The target was a glyoxalase family protein from an unclassified Carnobacterium.

Target sequence: MKNTINIGLYVENVEENASFWKQYLKAKEIERIELGNFVAITLEVSPYCHFQLLDIDFIREQSPEVADNKPSILIHTPIFAEIHDQLEKDHYYTGEYVYQGDFRTFNFKDNAGDYYAVREMN

Starting nanobody, numbered sequentially: QVQLVESGGGLVQAGGSLRLSCAASGFVSLIDIMAWFRRAPGKEREFVAAILVGTGRAFYTDSVKGRFTISRDHAKNTVSLQMNSLRPEDTAVYYCATVIMKYVKMYWGQGTRVTVSA

A model of the two together, with the target as the first chain:
Amino acid sequence: MKNTINIGLYVENVEENASFWKQYLKAKEIERIELGNFVAITLEVSPYCHFQLLDIDFIREQSPEVADNKPSILIHTPIFAEIHDQLEKDHYYTGEYVYQGDFRTFNFKDNAGDYYAVREMN
Amino acid sequence: QVQLVESGGGLVQAGGSLRLSCAASGFVSLIDIMAWFRRAPGKEREFVAAILVGTGRAFYTDSVKGRFTISRDHAKNTVSLQMNSLRPEDTAVYYCATVIMKYVKMYWGQGTRVTVSA
């Protein structure tokens, strides 16, 4: 049995946030719902881990008690430096490298202004 | 799983009315949105109307606003589409759909045919 983890990300512009993850994390769109102006998108970020991008206004309406929840995510990736350099080139907040013994980390903000951490994968 | 059964399709003259109905059964407790889509001959399936289960708020594609009304009977897990002032361009197979938003998943009925004659 192989579990799948789906992480809900609540953002104001689902299409723009999806484009961010496709561009910088090489995420692949695997599911989409469109209901007039409402959009929800599932991105595969690894074989068993997905980001489910949901309209935050819909969440505020349907489940206000969780609408401000923000997951704490650390991304382990072999494209560590590429992500850093591309984000910095495109003027997203990109933190300095922090050394944690045998590996490096940095933080960044996505296009919605939410913080993420990245860890080098050797 | 969710099973959806549509009814109410048929042949009607332009200017007439039809009421479509859709009953949801199975694992219905997680449904967030109930909706209608349609597919006209030679075209892709398009959104028509939706209703939010939690609040009852409805929204519509522009071409049907003021003519179509979506409503829900929460006790029976049934959604209806009242279609008034029908036009030949409303001719399509109409599909009931339900959405479980946290899984980004839609379930579809088999469709019911609506034909609007000039």
């Amino acid at each position: 049995m192989k579990n799948t983890i789906n992480i809900g990300l609540y953002v104001e512009n689902v299409e723009e946030n999806a484009s961010f993850w496709k561009q910088y994390l090489k995420a692949k769109e695997i599911e989409r719902i469109e209901l007039g102006n409402f959009v929800a998108i599932t991105l595969e970020v690894s074989p068993y881990c997905h980001f489910q991008l949901l309209d935050i206004d819909f969440i505020r309406e349907q489940s206000p008690e969780v609408a401000d929840n923000k997951p704490s995510i650390l991304i382990h990736t072999p494209i560590f430096a590429e992500i850093h350099d591309q984000l910095e080139k495109d003027h997203y907040y990109t933190g300095e490298y922090v050394y944690q013994g045998d590996f490096r980390t940095f933080n960044f903000k996505d296009n919605a202004g939410d913080y993420y951490a990245v860890r080098e994968m050797n | 799983q969710v099973q959806l059964v549509e009814s109410g399709g048929g042949l009607v003259q332009a200017g007439g009315s039809l009421r479509l109905s859709c009953a949801a059964s199975g694992f219905v407790s997680l449904i967030d949105i109930m909706a209608w889509f349609r597919r006209a001959p030679g075209k892709e399936r398009e959104f028509v109307a939706a209703i939010l289960v939690g609040t009852g708020r409805a929204f519509y594609t522009d071409s049907v606003k003021g003519r179509f009304t979506i409503s829900r009977d929460h006790a029976k897990n049934t959604v209806s589409l009242q279609m008034n002032s029908l036009r030949p361009e409303d001719t399509a197979v109409y599909y009931c759909a339900t959405v479980i938003m946290k899984y980004v998943k839609m379930y579809w009925g088999q469709g019911t045919r609506v034909t609007v004659s000039a």

All structures and binding outcomes here were predicted in silico, not measured.

## Round 1: V104N

V104N left predicted binding essentially unchanged, so the starting design remained the reference. In CDR3, Val104 had rested against the target's Glu31, Ile33, Ala40 and Gln52. Asparagine kept only Glu31 but hydrogen-bonded to target Thr42, perhaps offsetting the lost packing.

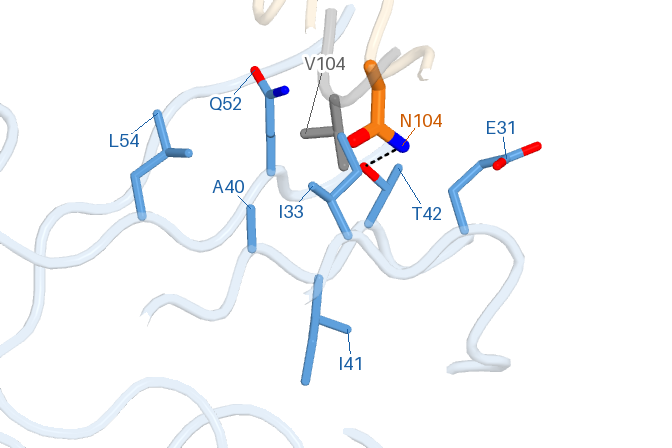
V104N, with the old side chain gray, the new one orange, and target residues including Glu31 and Thr42 blue. In every panel, a dashed line is a polar contact in that particular model; the text counts only contacts that most of the models share.

## Round 2: D32L

D32L reduced predicted binding. In CDR1, Asp32 had only grazed target Phe58 and Gln62, whereas leucine lay against Phe38 and Gln62. However, binder Ile33 and Met101 both lost target Phe58, and Met101 also lost Leu54, suggesting that more useful packing was displaced.

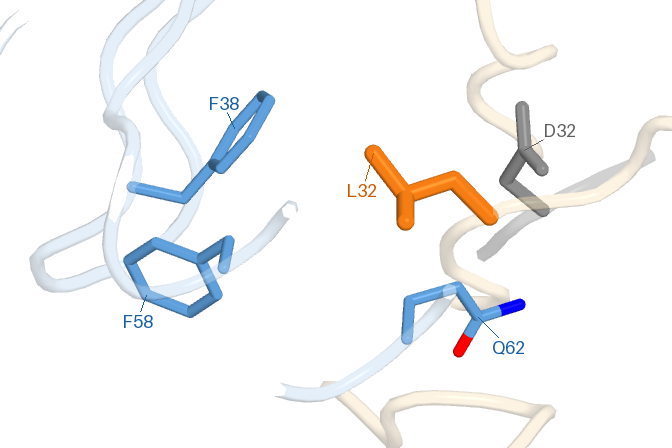
D32L beside target Phe38, Phe58 and Gln62.

## Round 3: T55S

T55S made no clear difference in silico. Serine kept this CDR2 position's hydroxyl and its hydrogen bond to target Glu61, so threonine's methyl group appeared dispensable.

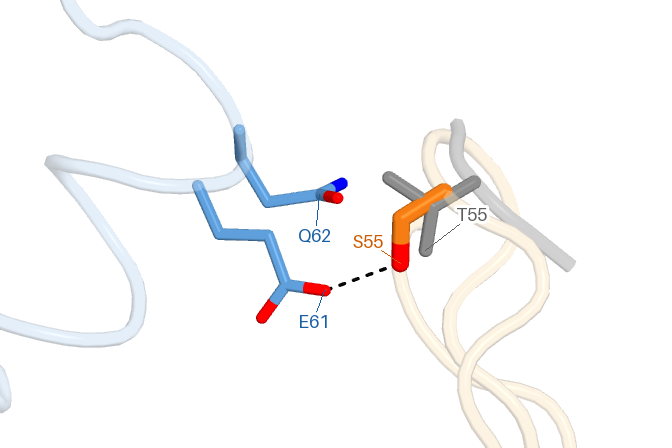
T55S beside target Glu61 and Gln62.

## Round 4: M101V+Y103A

With M101V+Y103A, the modelled interaction held steady. In CDR3, valine preserved methionine's hydrophobic contacts with target Leu54 and Phe58 and added Phe38. Binder position 103 merely brushed target Gln52 before and after, so its ring probably contributed little.

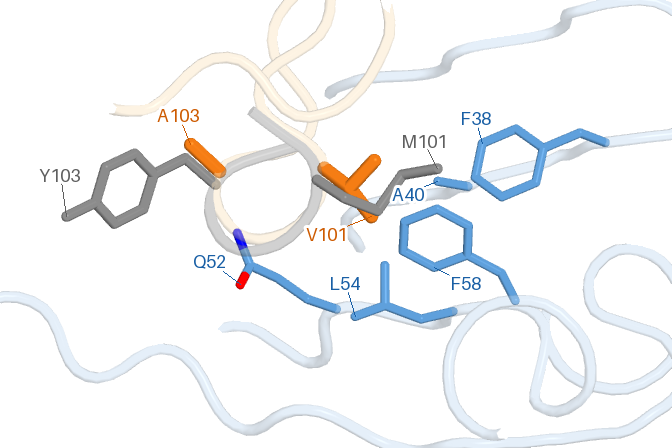
M101V+Y103A near target Phe38, Gln52, Leu54 and Phe58.

## Round 5: F59L

F59L was about as likely to bind as the reference, by the model. The CDR2 phenylalanine had leaned on target Leu35 and Phe38, which leucine scarcely reached. That packing seemed to be of minor importance.

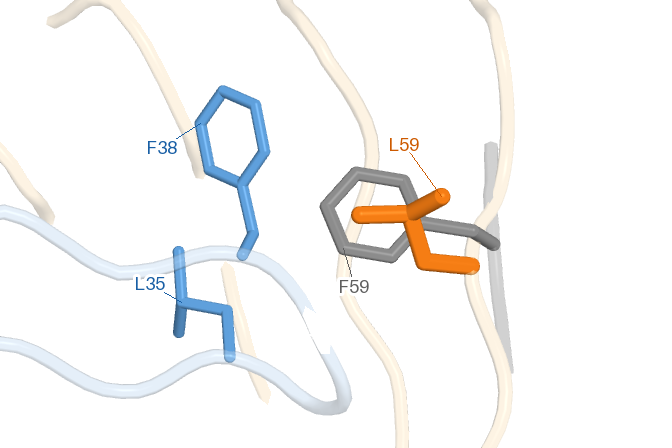
F59L beside target Leu35 and Phe38.

## Round 6: L52D+G54S

L52D+G54S greatly reduced predicted binding. In CDR2, Leu52 had nestled against target Phe58, Glu61 and Gln62, while Gly54 skimmed Gln62. The variant could not be placed reliably, but a carboxylate would plausibly be unfavorable between an aromatic ring and a glutamate.

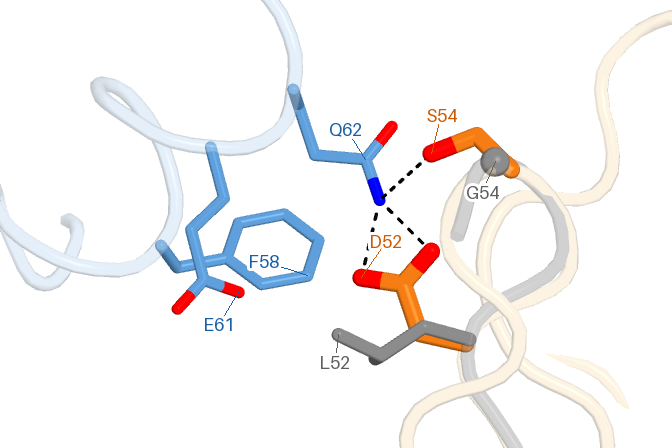
L52D+G54S with target Phe58, Glu61 and Gln62.

## Round 7: G54Y+R57H

G54Y+R57H underperformed in silico. Tyrosine gained contact with target Gln62, but the shorter, mostly neutral histidine gave up the salt bridge from CDR2's Arg57 to target Glu61. The lost charge pair was a likely cause, although neither edit was tested alone.

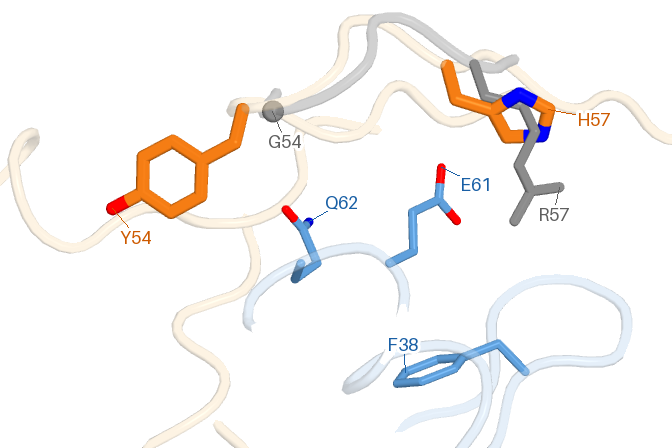
G54Y+R57H near target Glu61 and Gln62.

## Round 8: T55H+K105F

The modelled interaction got weaker with T55H+K105F. Binder Thr55 had hydrogen-bonded to target Glu61, while Lys105 in CDR3 hardly reached target Ile33. Histidine may have been too bulky, but the variant's placement was too uncertain to assign a cause.

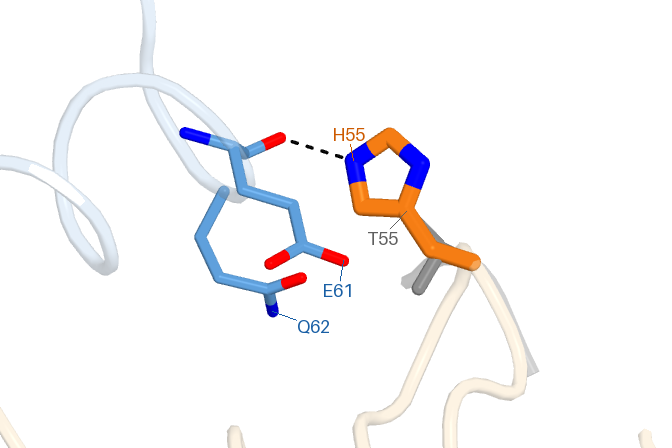
T55H with target Glu61 and Gln62.

## Round 9: R57L+Y103L

R57L+Y103L was less likely to bind, by the model. Binder Leu57 had no lasting contact with the target, and position 103 stayed at the fringe of target Gln52. As in round 7, the salt bridge to Glu61 disappeared, strengthening the inference that it mattered.

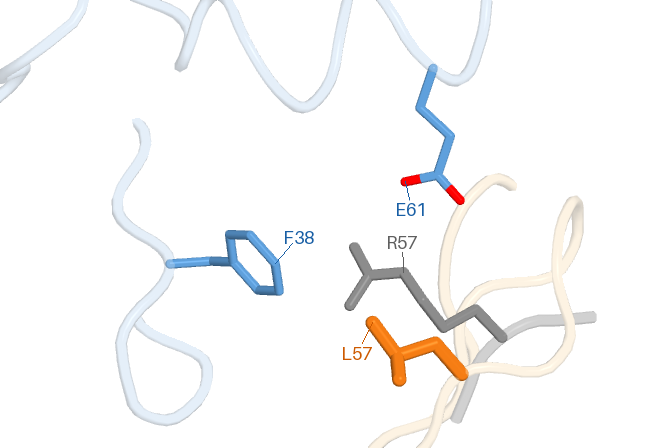
R57L with target Phe38 and Glu61.

## Round 10: V99W

Predicted binding fell with V99W. In CDR3, valine had met target Ile33 and Leu35. Tryptophan left Leu35 and spread to Phe38, Ala40, Leu54 and Phe58, while binder Val104 lost target Ile33 and Ala40. The large ring may have gained its reach by crowding a neighbor.

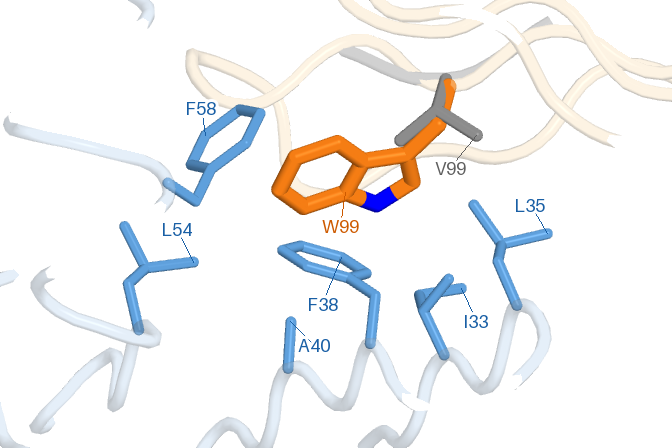
V99W among target Ile33, Leu35, Phe38 and Ala40.

## Round 11: G54S+V104L

G54S+V104L roughly matched the reference in silico, and the starting design still stood. Serine added a hydrogen bond to target Gln62, while leucine kept target Ile33 and Ala40 and exchanged Glu31 and Gln52 for Thr42. Tolerance of G54S here pointed to L52D as the likelier problem in round 6.

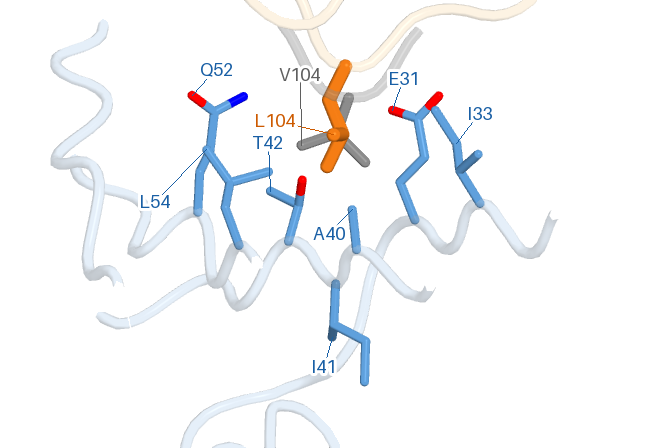
V104L near target Ile33, Ala40 and Thr42.

## Round 12: M101F+M106L

M101F+M106L improved predicted binding and became the reference. Phe101 retained target Leu54 and Phe58 and added Phe38, Ile59 and Gln62, while Leu106, also in CDR3, simply kept methionine's contact with target Ile33. Binder Asp32 gained a hydrogen bond to Gln62, and binder Ile33 moved from target Leu35 and Phe58 to Phe38. A rigid ring filling this largely hydrophobic patch was the probable benefit, though the edits were not separated.

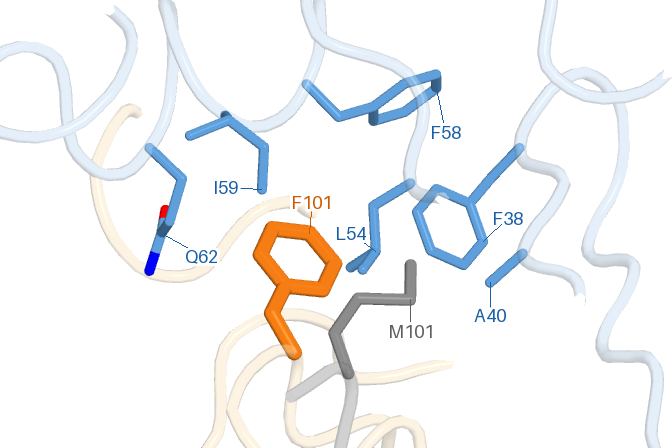
M101F among target Phe38, Leu54, Phe58, Ile59 and Gln62.

## Round 13: T55K+F59I

T55K+F59I weakened the modelled interaction. Binder Phe59 now sat against target Phe58, and isoleucine preserved that contact. Lysine lost threonine's hydrogen bond to target Glu61, suggesting that an opposite charge could not replace a short, well-placed hydroxyl.

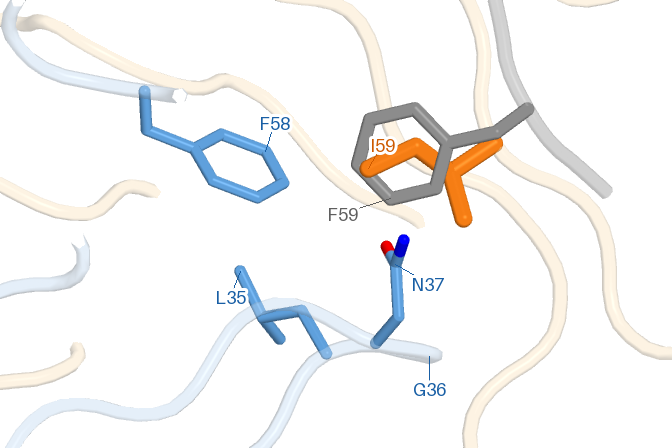
F59I near target Leu35 and Phe58.

## Round 14: V53K+F101W

By the model, V53K+F101W was less likely to bind. In CDR2, lysine lost valine's faint contact with target Gln62. Tryptophan kept target Leu54 and Phe58 and reached Ala40, but gave up Phe38, Ile59 and Gln62, possibly because it was too large to sit as phenylalanine had.

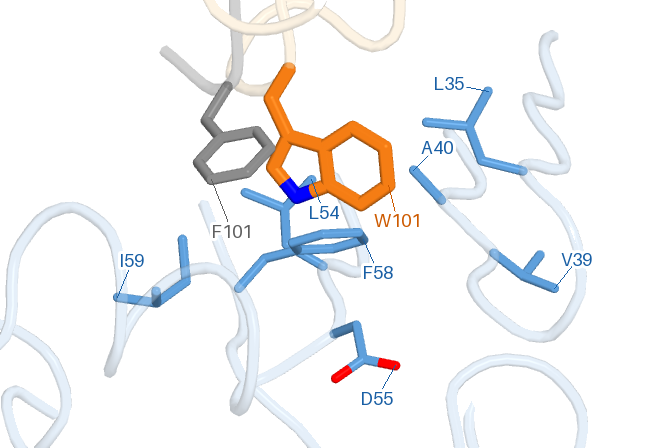
F101W near target Ala40, Leu54 and Phe58.

## Round 15: G54R

G54R outperformed the reference in silico and was carried forward. Glycine had offered only a backbone hydrogen bond to target Gln62. Arginine kept it, bonded to the backbone of Gln62, lay along Gln62 and Pro64, and formed a salt bridge with Glu65. Its length and positive charge apparently suited this target loop.

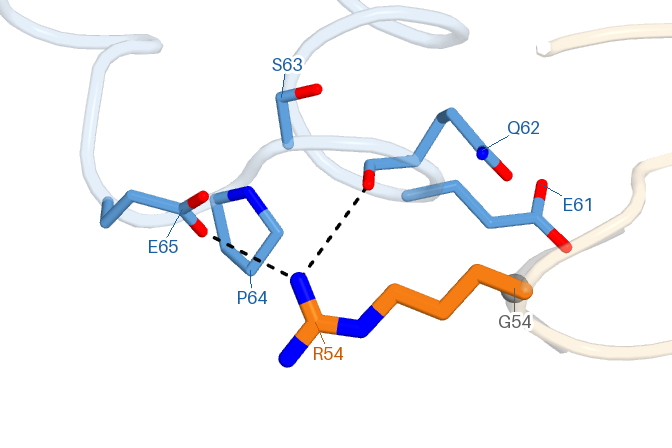
G54R beside target Gln62, Pro64 and Glu65.

## Round 16: D32A+A50P

The modelled interaction got much weaker with D32A+A50P. Alanine removed Asp32's hydrogen bond to target Gln62. Proline made fuller contact with target Leu35 than CDR2's Ala50 had, but binder Val99 lost Leu35 and Phe101 lost target Phe38. The missing bond, backbone strain from proline, or both could have been responsible.

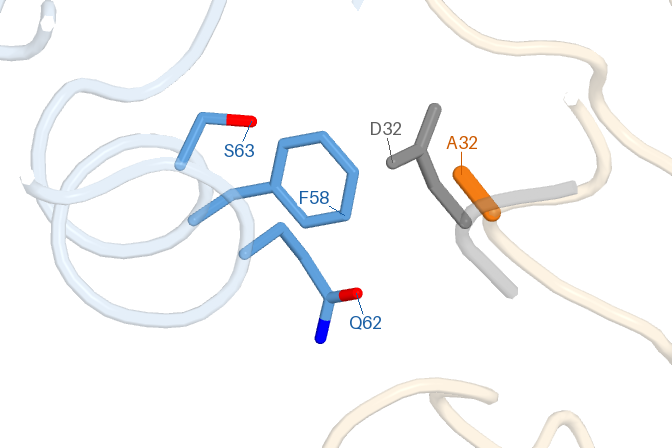
D32A near target Phe58 and Gln62.

## Round 17: S29D+F101L

S29D+F101L sharply reduced predicted binding. Position 29 in CDR1 stayed off the interface, whereas Leu101 kept target Phe38 and Phe58 but lost Leu54, Ile59 and Gln62. Poorer filling of the patch seemed the likelier cause, although the added charge could not be excluded.

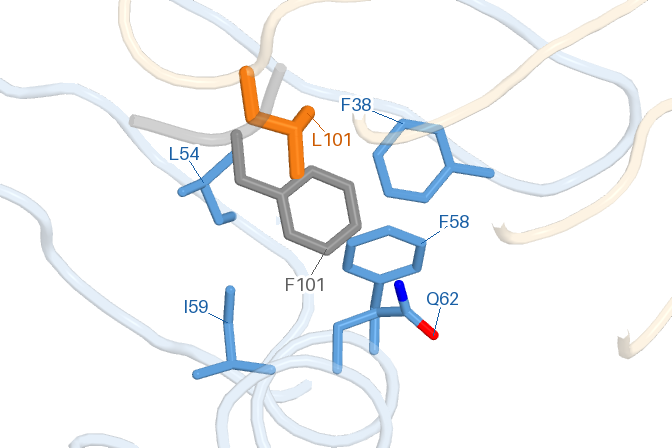
F101L among target Phe38, Leu54, Phe58 and Ile59.

## Round 18: F101I+V104N

F101I+V104N underperformed by a wide margin in silico. Isoleucine gained a backbone hydrogen bond to target Gln52 but lost Phe38, Ile59 and Gln62. Asparagine bonded to target Thr42 and Gln52 while leaving Leu54. Since V104N had been neutral in the starting design, losing the ring probably mattered more.

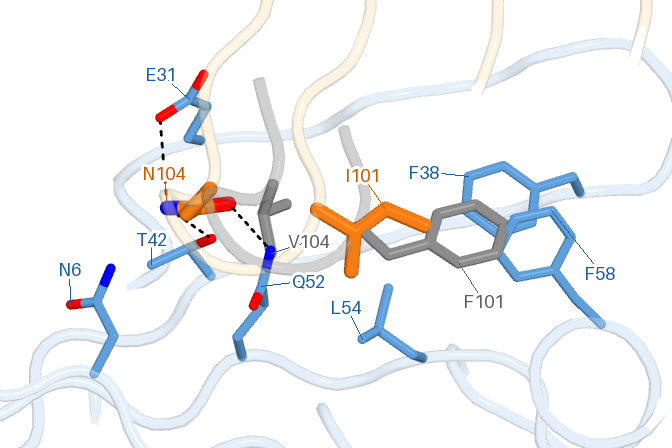
F101I+V104N near target Thr42, Gln52, Leu54 and Phe58.

## Round 19: V53T+G56E

V53T+G56E strengthened the modelled interaction, and both edits were kept. Threonine, similar in shape to valine but bearing a hydroxyl, turned a glancing contact with target Gln62 into a hydrogen bond. Binder Asp32 also gained a backbone bond to Gln62. Neither glycine nor glutamate at CDR2 position 56 engaged the target, so the contacts suggested no role for that edit.

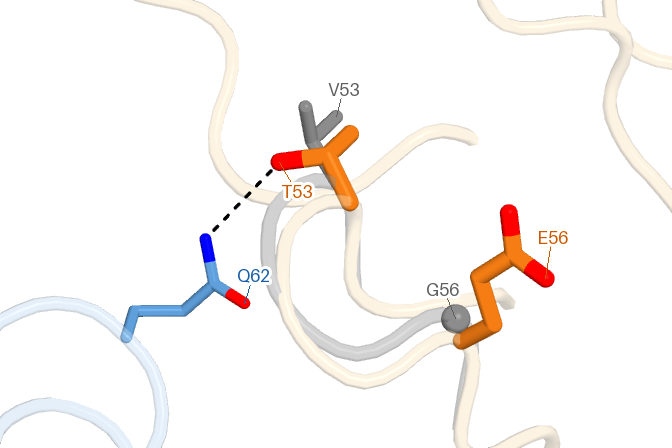
V53T+G56E with target Gln62.

## What the predictions favored

The best design carried V53T+G54R+G56E+M101F+M106L and was far more likely to bind than the starting nanobody, by a model that placed its interface with confidence.

Final sequence: QVQLVESGGGLVQAGGSLRLSCAASGFVSLIDIMAWFRRAPGKEREFVAAILTRTERAFYTDSVKGRFTISRDHAKNTVSLQMNSLRPEDTAVYYCATVIFKYVKLYWGQGTRVTVSA

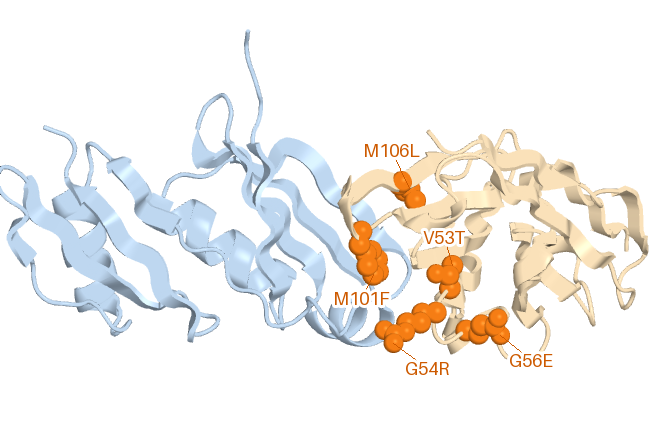
The final complex, with the target pale blue, the binder pale orange and side chains that differ from the start as orange spheres.

The predictions favored a binder that covered the target's hydrophobic surface with side chains of fitting size. Phenylalanine at binder position 101 spanned target Phe38, Leu54, Phe58 and Ile59, supported by the binder's nonpolar Ile33, Leu52, Val99 and Leu106. Framework Phe37 and Phe47 covered target Leu35 but were never varied, while binder positions 59 and 104 tolerated some change.

Around target Glu61, the model preferred a small hydroxyl side chain at binder position 55 and arginine at 57. Around Gln62, it preferred hydrogen bonds from binder Asp32, Thr53 and Arg54. That arginine also lay against target Pro64, although its salt bridge to Glu65 was absent from the final model.

The predictions argued against leucine at binder position 32 and tryptophan at 99. Less certainly, because the edits came in pairs, they also disfavored aspartate at 52, proline at 50, large residues at 55, and replacing Arg57 or Phe101.